A binder to this site on a bacterial 3-oxoacyl-(acyl-carrier-protein) reductase had to fit an uneven surface of loops and helices, where aromatic and aliphatic side chains lay beside glutamates and exposed backbone. The starting binder was a nanobody, numbered here sequentially along its chain. All structures and binding changes were computational predictions, not observations.

Target: MDQMVQYMKKLENKVALVTGASKGIGAAIAKKLATEGAAVVVNYGAAQADAEKVVAEIVNNGGKAIAIQADVSKAADVDRLFAEALSRYGSLDVLVNNAGIYEWAPIEAFTEESFHRQFNINVLGLILASKIAVNSFGEKGGSIINIGSVVSSATPAGSAVYTATKSAVDGITRVLSKELGPRNIRVNSINPGVVATEGSRAAGFVGSEFAEAMANETPLRRIGEPDDIAAVAAFLASDDSKWLTGELILASGGLR

Starting nanobody, the first reference: EVQLVESGGGLVQAGGFLRLSCELRGSISGNYISAWFRQAPGKEREFVAGMDSKTYYGEFVKGRFTISRDNAKSTVYLQMSSLKPEDTAIYFCARISSLWALAFDAGPAYWGRGTQVTVSS

Predicted complex (target, then binder):
Amino acid sequence: MDQMVQYMKKLENKVALVTGASKGIGAAIAKKLATEGAAVVVNYGAAQADAEKVVAEIVNNGGKAIAIQADVSKAADVDRLFAEALSRYGSLDVLVNNAGIYEWAPIEAFTEESFHRQFNINVLGLILASKIAVNSFGEKGGSIINIGSVVSSATPAGSAVYTATKSAVDGITRVLSKELGPRNIRVNSINPGVVATEGSRAAGFVGSEFAEAMANETPLRRIGEPDDIAAVAAFLASDDSKWLTGELILASGGLR
Amino acid sequence: EVQLVESGGGLVQAGGFLRLSCELRGSISGNYISAWFRQAPGKEREFVAGMDSKTYYGEFVKGRFTISRDNAKSTVYLQMSSLKPEDTAIYFCARISSLWALAFDAGPAYWGRGTQVTVSS
């Protein structure tokens, strides 16, 4: 075996686009994919400064990244997002559908506005991005990684609309894996459990007795970190997962 | 129609005590976590305390604040002791649909209008 193979990164010469990548899980995925050798498009909605910090961190560590603004719920924005990504990097190999929002309420407090906000981003945005990505992948195929949620199996009270969007993502993952398999396009989901973010640390959630209760319900006895999810995304983006498609991988520390 | 009405706020010296009350007017179906949040000037709202069959506290109030309820009065309390100037905030009563909602940083199902607590040095 050529010793140069030991220095090849898993995602060398690949191009990845991560939606909603300015903070949290999306930012960690973008950084991890870049560390593994990918050129990364960091998509953001409104948080430009945060997205530029992600890009700066990647570039300062010797990686390649750009930030592109787009509202994934708008078809014209998604068209422009992919056109700009292809103009910069020439190809696309990995799409991570991470953009999403969550709003929780008991069924009595349901509103059509919350329904449409959540479905337009969590489901329509994912479909719009996936549609364009299929046309952007070359003959070698690609990898679509959908960020789902533990809620589609745990089904907690107060989450009816959010859980519905993530259950739809589970179904879409399986459907697209069958449709796109003949083109060597794999479609898998990562379904995170409870993951601590920069915002929840600043708000004092981490270290509270409430966080302890959630950790105690988790078999691995801790709240997750964004890097716990990013590692799985890098695996699913790489050829190490070439026999996986249509899988919903629960990355939750055993919380289900 | 559901309304949460806070009372008991005011000005207090550092080291002092204060008891906030939250009366539920109307009725709500299902199990909820009764909770208190606070918002200091220029900051985001943050979790203070919550209860269902157990009690839960934010990191910065653990050991100093106690949440309790009187179901006969449809009232939830926040007993605050050893108050510090950094406890100065508008305190909001809330109802959370589940522990999962708070873990996902989702908003409460119901909010009160808030009551001001000011702790002088």
């Amino acid at each position: 075996m050529d010793q140069m193979v030991q220095y090849m990164k898993k995602l060398e010469n690949k191009v990845a686009l991560v939606t909603g990548a300015s903070k949290g899980i999306g930012a960690a995925i973008a950084k991890k994919l870049a560390t593994e050798g990918a050129a990364v498009v960091v998509n953001y909605g409104a948080a430009q400064a945060d997205a530029e910090k992600v890009v700066a961190e990647i570039v300062n560590n010797g990686g390649k990244a750009i930030a592109i603004q787009a509202d994934v719920s708008k078809a014209a924005d998604v068209d422009r997002l992919f056109a700009e990504a292809l103009s910069r990097y020439g190809s696309l190999d990995v799409l991570v559908n991470n953009a999403g929002i969550y709003e929780w309420a008991p069924i009595e407090a349901f509103t059509e506005e919350s329904f449409h906000r959540q479905f337009n981003i969590n489901v329509l945005g994912l479909i719009l991005a996936s549609k364009i990505a299929v046309n952007s992948f070359g003959e070698k195929g690609g990898s679509i990684i959908n960020i789902g949620s533990v809620v589609s199996s745990a089904t907690p009270a107060g989450s009816a609309v959010y859980t519905a969007t993530k259950s739809a993502v589970d179904g879409i993952t399986r459907v697209l894996s069958k449709e796109l398999g003949p083109r060597n396009i794999r479609v898998n989901s990562i379904n995170p459990g409870v993951v601590a973010t920069e915002g929840s640390r600043a708000a004092g959630f981490v270290g509270s007795e409430f966080a302890e209760a959630m950790a105690n319900e988790t078999p691995l006895r801790r709240i997750g970190e964004p890097d716990d999810i990013a590692a799985v995304a890098a695996f699913l983006a790489s050829d190490d997962s070439k026999w996986l498609t249509g899988e919903l991988i629960l990355a939750s520390g055993g919380l289900r | 129609e559901v309304q949460l009405v806070e009372s008991g706020g005011g000005l207090v010296q550092a080291g002092g005590f204060l008891r906030l009350s939250c009366e539920l007017r109307g009725s709500i179906s299902g199990n909820y976590i009764s909770a208190w949040f606070r918002q200091a000037p220029g900051k985001e709202r943050e979790f203070v305390a919550g209860m269902d069959s157990k009690t839960y506290y934010g990191e910065f109030v653990k050991g100093r604040f106690t949440i309790s309820r009187d179901n006969a009065k449809s009232t939830v309390y926040l007993q605050m002791s050893s108050l510090k100037p950094e406890d100065t905030a508008i305190y909001f009563c809330a109802r959370i649909s589940s522990l999962w909602a708070l873990a996902f940083d989702a908003g409460p199902a119901y909010w009160g209008r808030g009551t001001q607590v000011t702790v002088s040095s």

The first design changed alanine 103 to tryptophan in the binder's CDR3 loop, where the methyl group had touched target Val194 and Phe205. The prediction was that this strengthened binding, and it became the reference. The indole kept both partners and reached Ser200, Val206, Phe210, Ala211 and Ile223, apparently filling a hydrophobic recess that alanine had left vacant. Binder framework residues Phe37 and Phe47 also met target Phe205.

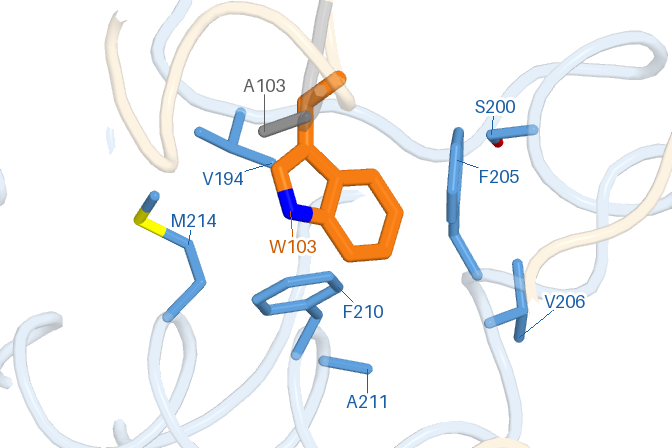
Alanine 103 to tryptophan near Val194, Phe205 and Phe210, with the old side chain gray, the new one orange and target residues blue. Dashes in these pictures mark polar contacts in a single prediction; some don't hold up in repeat predictions, and the text doesn't count them.

The next design combined alanine 101 to tryptophan, beside target Trp104, with tryptophan 103 to glutamate in that recess. For this pair, predicted binding was far lower. No reliable bound arrangement emerged. Burying a carboxylate or crowding Trp104 could each have been responsible.

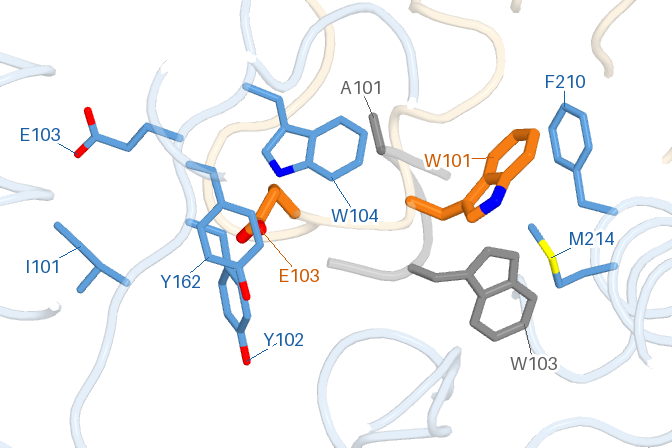
Alanine 101 to tryptophan and tryptophan 103 to glutamate, overlaid on the earlier pose near target Tyr102, Trp104 and Phe210.

Serine 97 to valine altered a CDR3 residue that had only grazed target Trp104. In its presence, modelled binding appeared enhanced, and the replacement was kept. Valine lay against target Ala105, Pro106 and Gly158, a largely nonpolar patch that probably suited methyl groups better than a hydroxyl.

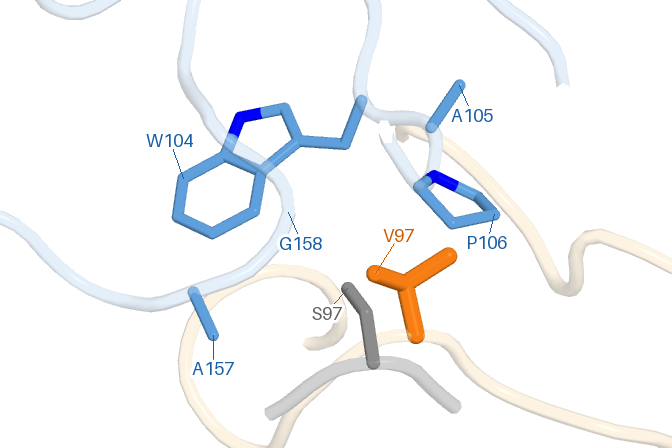
Serine 97 to valine beside target Ala105, Pro106 and Gly158.

Tryptophan 100 to valine replaced a CDR3 ring that spanned target Trp104, Val150, Pro156, Met214 and Leu255. This was predicted to be a setback. Valine touched only Trp104 and Phe210, and seemed too short to reach the rest of the pocket.

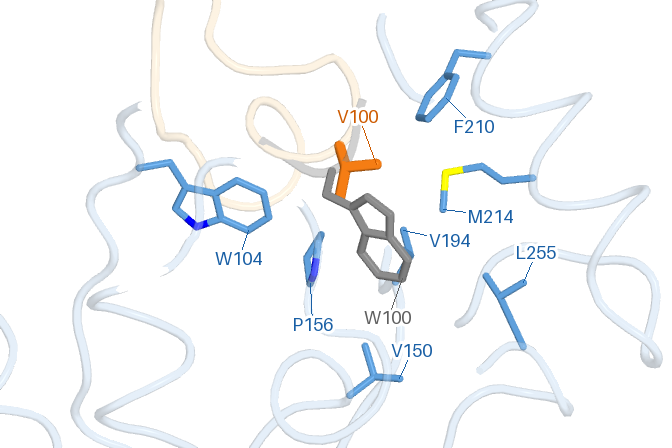
Tryptophan 100 to valine among target Trp104, Val150, Pro156 and Leu255.

Glycine 58 to glutamine added a side chain in CDR2, where glycine had scarcely met target Ser208. The variant showed poorer computed binding. Glutamine hydrogen-bonded to the backbone of target Gly204, but binder Tyr57 and Lys62 lost their packing against target Glu209. That loss may have outweighed the new bond and small gains elsewhere.

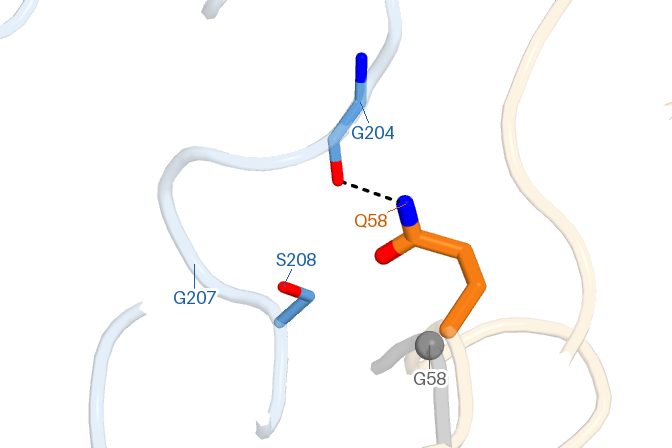
Glycine 58 to glutamine near target Gly204, Gly207 and Ser208.

Tryptophan 100 to phenylalanine, in the pocket, was paired with alanine 101 to valine, against target Trp104. Together they weakened predicted binding. Valine kept its neighbour, while phenylalanine touched target Trp104, Phe210 and Met214 but missed Val150, Pro156 and Leu255. The smaller ring was the likelier cause, though it was not tested alone.

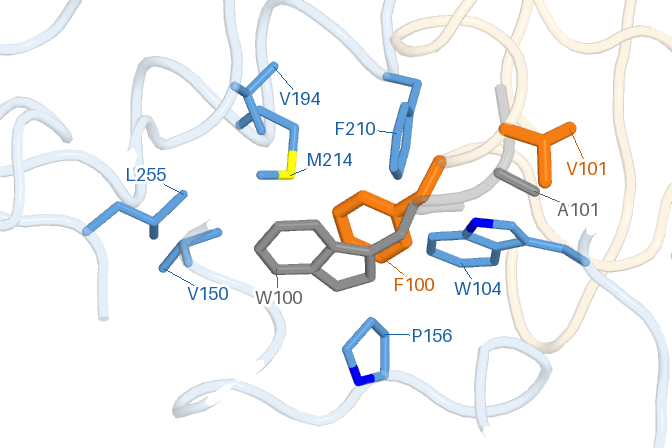
Tryptophan 100 to phenylalanine and alanine 101 to valine near target Trp104, Val150 and Met214.

Tyrosine 56 to glutamate and tyrosine 57 to leucine came together in CDR2. The former tyrosine had rested on target Glu209 and Phe210, and the latter had hydrogen-bonded through its backbone to Glu209. The expectation was that the pair greatly weakened binding. The nanobody shifted, glutamate found no stable partner, and leucine touched Phe210 without the hydrogen bonds. Losing both rings and placing an acid near Glu209 plausibly unseated this edge.

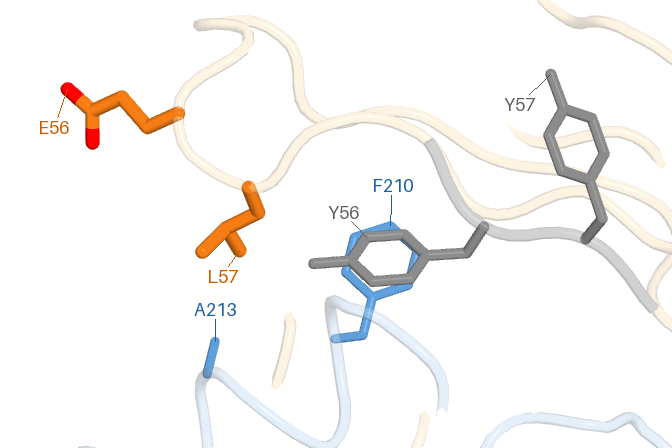
Tyrosine 56 to glutamate and tyrosine 57 to leucine near target Phe210 and Ala213, with the old binder overlaid on the new pose.

Serine 29 to tyrosine, in CDR1 beside target Glu108, accompanied serine 98 to methionine, in CDR3 against target Trp104. For this design, computed binding was much lower. The complex could not be placed with confidence, so crowding by either larger side chain remained conjecture.

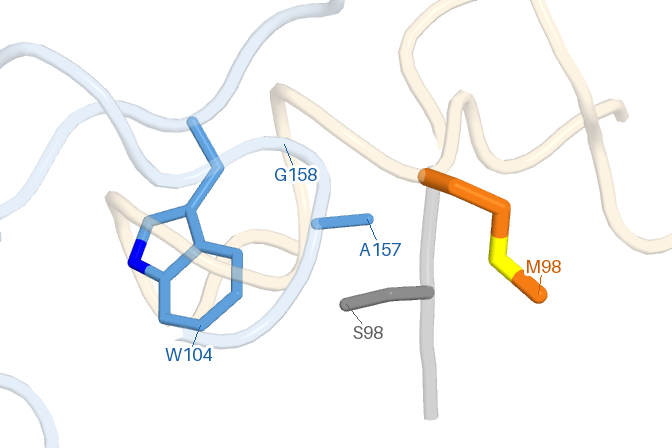
Serine 98 to methionine, overlaid on the earlier pose near target Trp104, Ala157 and Gly158.

Leucine 99 to isoleucine moved a branch point in a CDR3 side chain resting on target Phe210. With it, predicted binding appeared essentially unaffected, and leucine stayed. Isoleucine met the same ring, suggesting that this contact did not depend on exact shape.

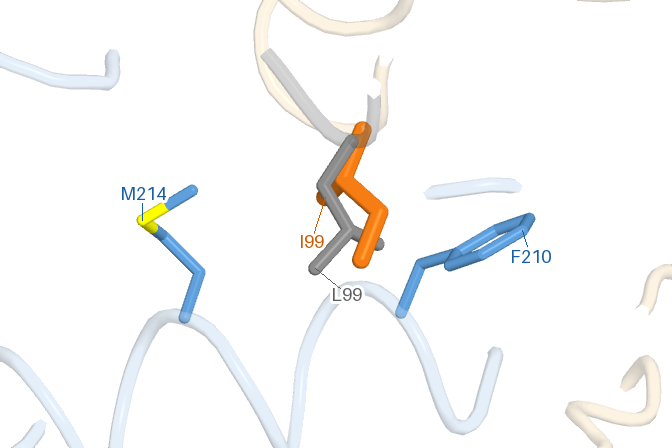
Leucine 99 to isoleucine beside target Phe210 and Met214.

Serine 29 to aspartate, next to target Glu108, was combined with leucine 102 to isoleucine, a CDR3 position touching target Phe205. The pair was a predicted improvement and became the reference. Isoleucine reached both Phe205 and Phe210, while binder Ile96 and Leu99 gained contact with target Phe210 and Met214, respectively. Aspartate remained by Glu108, an unpromising pairing of like charges. Closer nonpolar packing was a plausible explanation, but neither replacement was isolated.

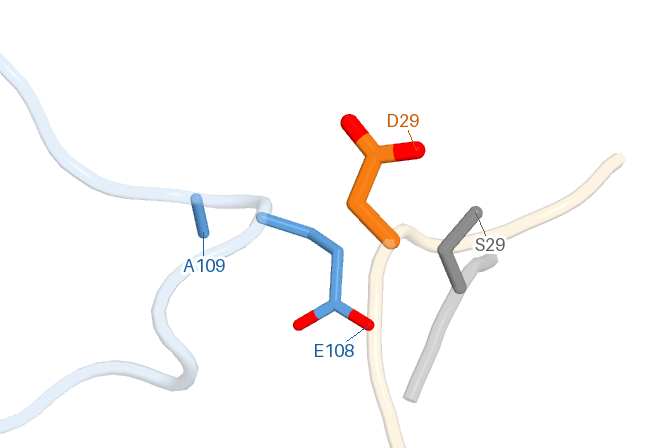
Serine 29 to aspartate near target Glu108 and Ala109, with the old binder overlaid on the new pose.

Tyrosine 56 to phenylalanine, over target Glu209 and Phe210, was joined by valine 97 to leucine, over target Trp104 and Ala105. The variant showed poorer modelled binding. Both kept their partners, adding Ala213 and Pro106 respectively, but binder Asp29 and Tyr32 lost their hold on target Glu108 and Pro106. The longer leucine may have displaced CDR1, although the missing hydroxyl could also have mattered.

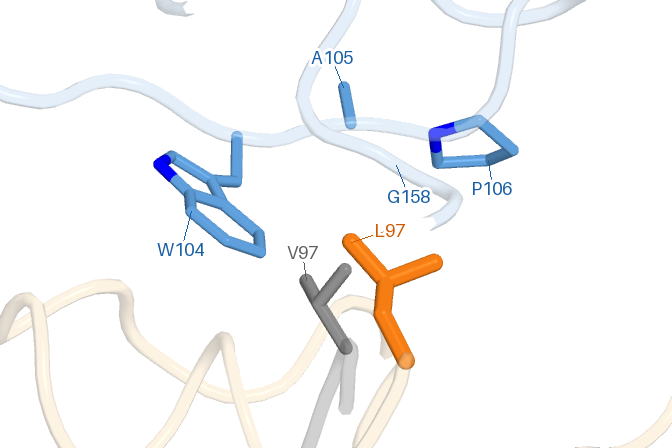
Valine 97 to leucine beside target Trp104, Ala105 and Pro106.

Asparagine 31 to histidine, in CDR1 at the fringe of target Pro106, came with leucine 99 to alanine, against target Phe210 and Met214. The pair strengthened predicted binding and was carried forward. Histidine remained peripheral, alanine kept only Phe210, and binder Ile96 left that ring. These contacts did not explain the gain.

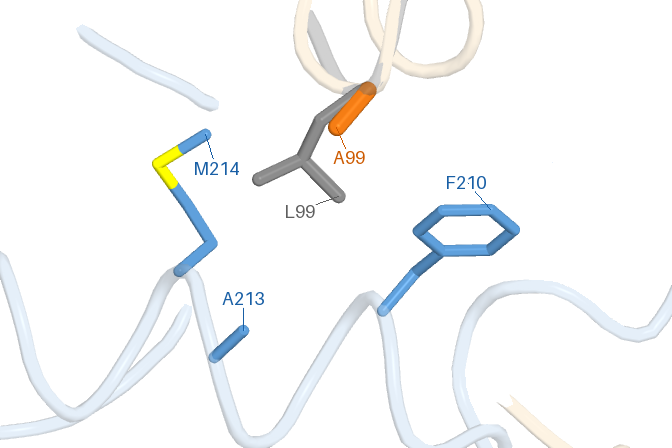
Leucine 99 to alanine near target Phe210, Ala213 and Met214.

Tyrosine 32 to asparagine removed a CDR1 ring from target Pro106, while tryptophan 100 to methionine altered the pocket residue, which by then also touched target Ala154 and Val194. The prediction was that binding weakened sharply. Asparagine made no lasting contact, and methionine retained only Trp104 and Pro156. Both losses of nonpolar surface probably contributed.

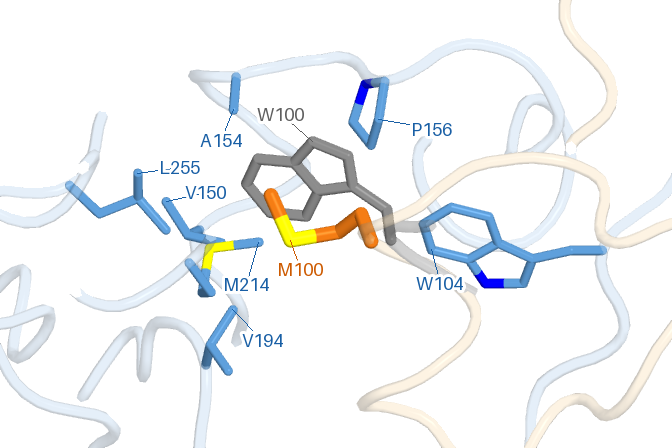
Tryptophan 100 to methionine among target Trp104, Val150, Pro156 and Met214.

Aspartate 29 to asparagine removed the charge beside target Glu108. For this replacement, computed binding was about steady, so aspartate remained. The amide made the same contact, implying that charge mattered little here.

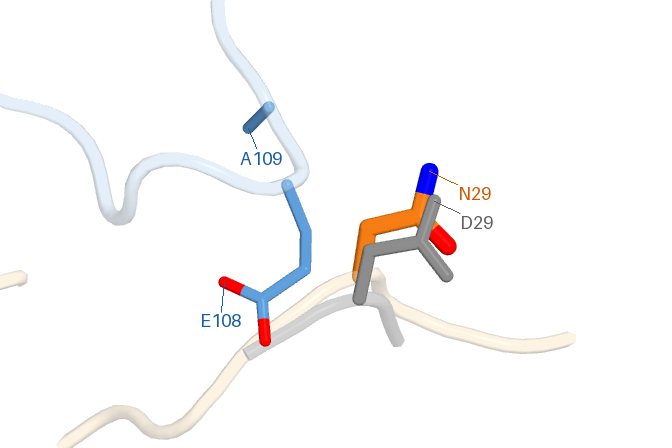
Aspartate 29 to asparagine beside target Glu108 and Ala109.

Tyrosine 32 to methionine put a flexible chain where the ring had met target Pro106. In its presence, predicted binding appeared diminished. Methionine still touched the proline, but despite some new contacts, binder Asp29, Glu59 and Ala99 lost theirs. A flat aromatic face probably seated the nanobody better.

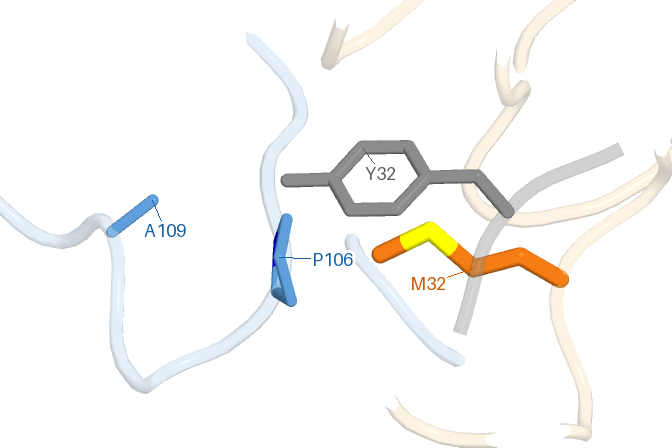
Tyrosine 32 to methionine near target Pro106 and Ala109.

Tyrosine 56 to leucine changed the side chain lying on target Glu209 and Phe210. By the calculation, this was a setback. Leucine kept both neighbours, so the contacts alone offered no explanation. Tyrosine's ring and hydroxyl together may have suited this partly polar edge, consistent with the other replacements here.

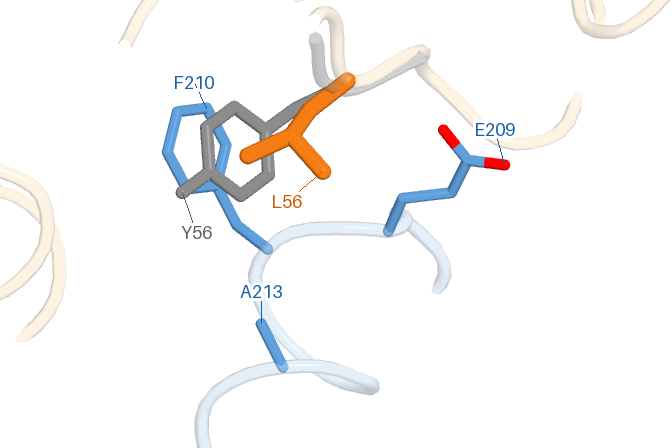
Tyrosine 56 to leucine beside target Glu209, Phe210 and Ala213.

The best design overall was the reference established by asparagine 31 to histidine and leucine 99 to alanine. It also carried Asp29, Val97, Ile102 and Trp103, and was predicted to bind far better than the starting nanobody, with a confidently modelled interface.

Final nanobody: EVQLVESGGGLVQAGGFLRLSCELRGSIDGHYISAWFRQAPGKEREFVAGMDSKTYYGEFVKGRFTISRDNAKSTVYLQMSSLKPEDTAIYFCARIVSAWAIWFDAGPAYWGRGTQVTVSS

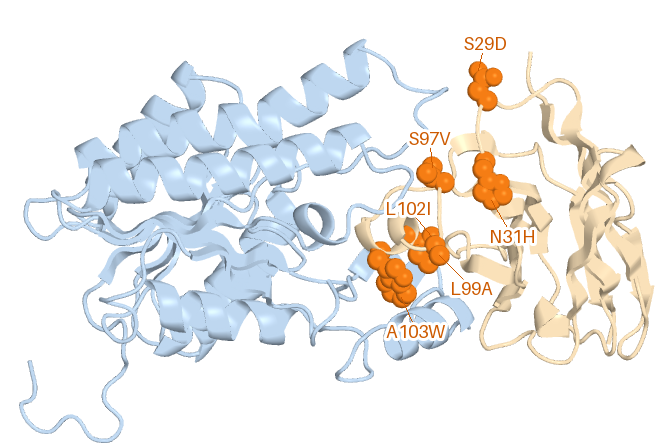
The final complex, with the target pale blue, the binder pale orange and side chains differing from the start as orange spheres.

The predictions favored a hydrophobic CDR3 anchored by two tryptophans: binder Trp100 among target Trp104, Val150, Pro156, Met214 and Leu255, and binder Trp103 among target Val194, Phe205, Phe210 and Ile223. Binder Phe104, never varied, lay against target Tyr102, Trp104, Val151 and Tyr162. Compact nonpolar side chains suited the surrounding binder positions, with valine at 97, alanine at 99 and 101, and isoleucine at 102, although only the valine's benefit was shown alone.

At the edges, the predictions favored keeping binder Tyr32 on target Pro106, Tyr56 on Glu209 and Phe210, and the backbone of binder Tyr57 bonded to Glu209, with glycine next to it at 58. Binder position 29 accepted small polar residues, charged or neutral. They disfavored shrinking either tryptophan or replacing the edge tyrosines. On the weaker evidence of paired replacements, they also argued against acids at binder positions 56 and 103 and against added bulk at 29, 97, 98 and 101.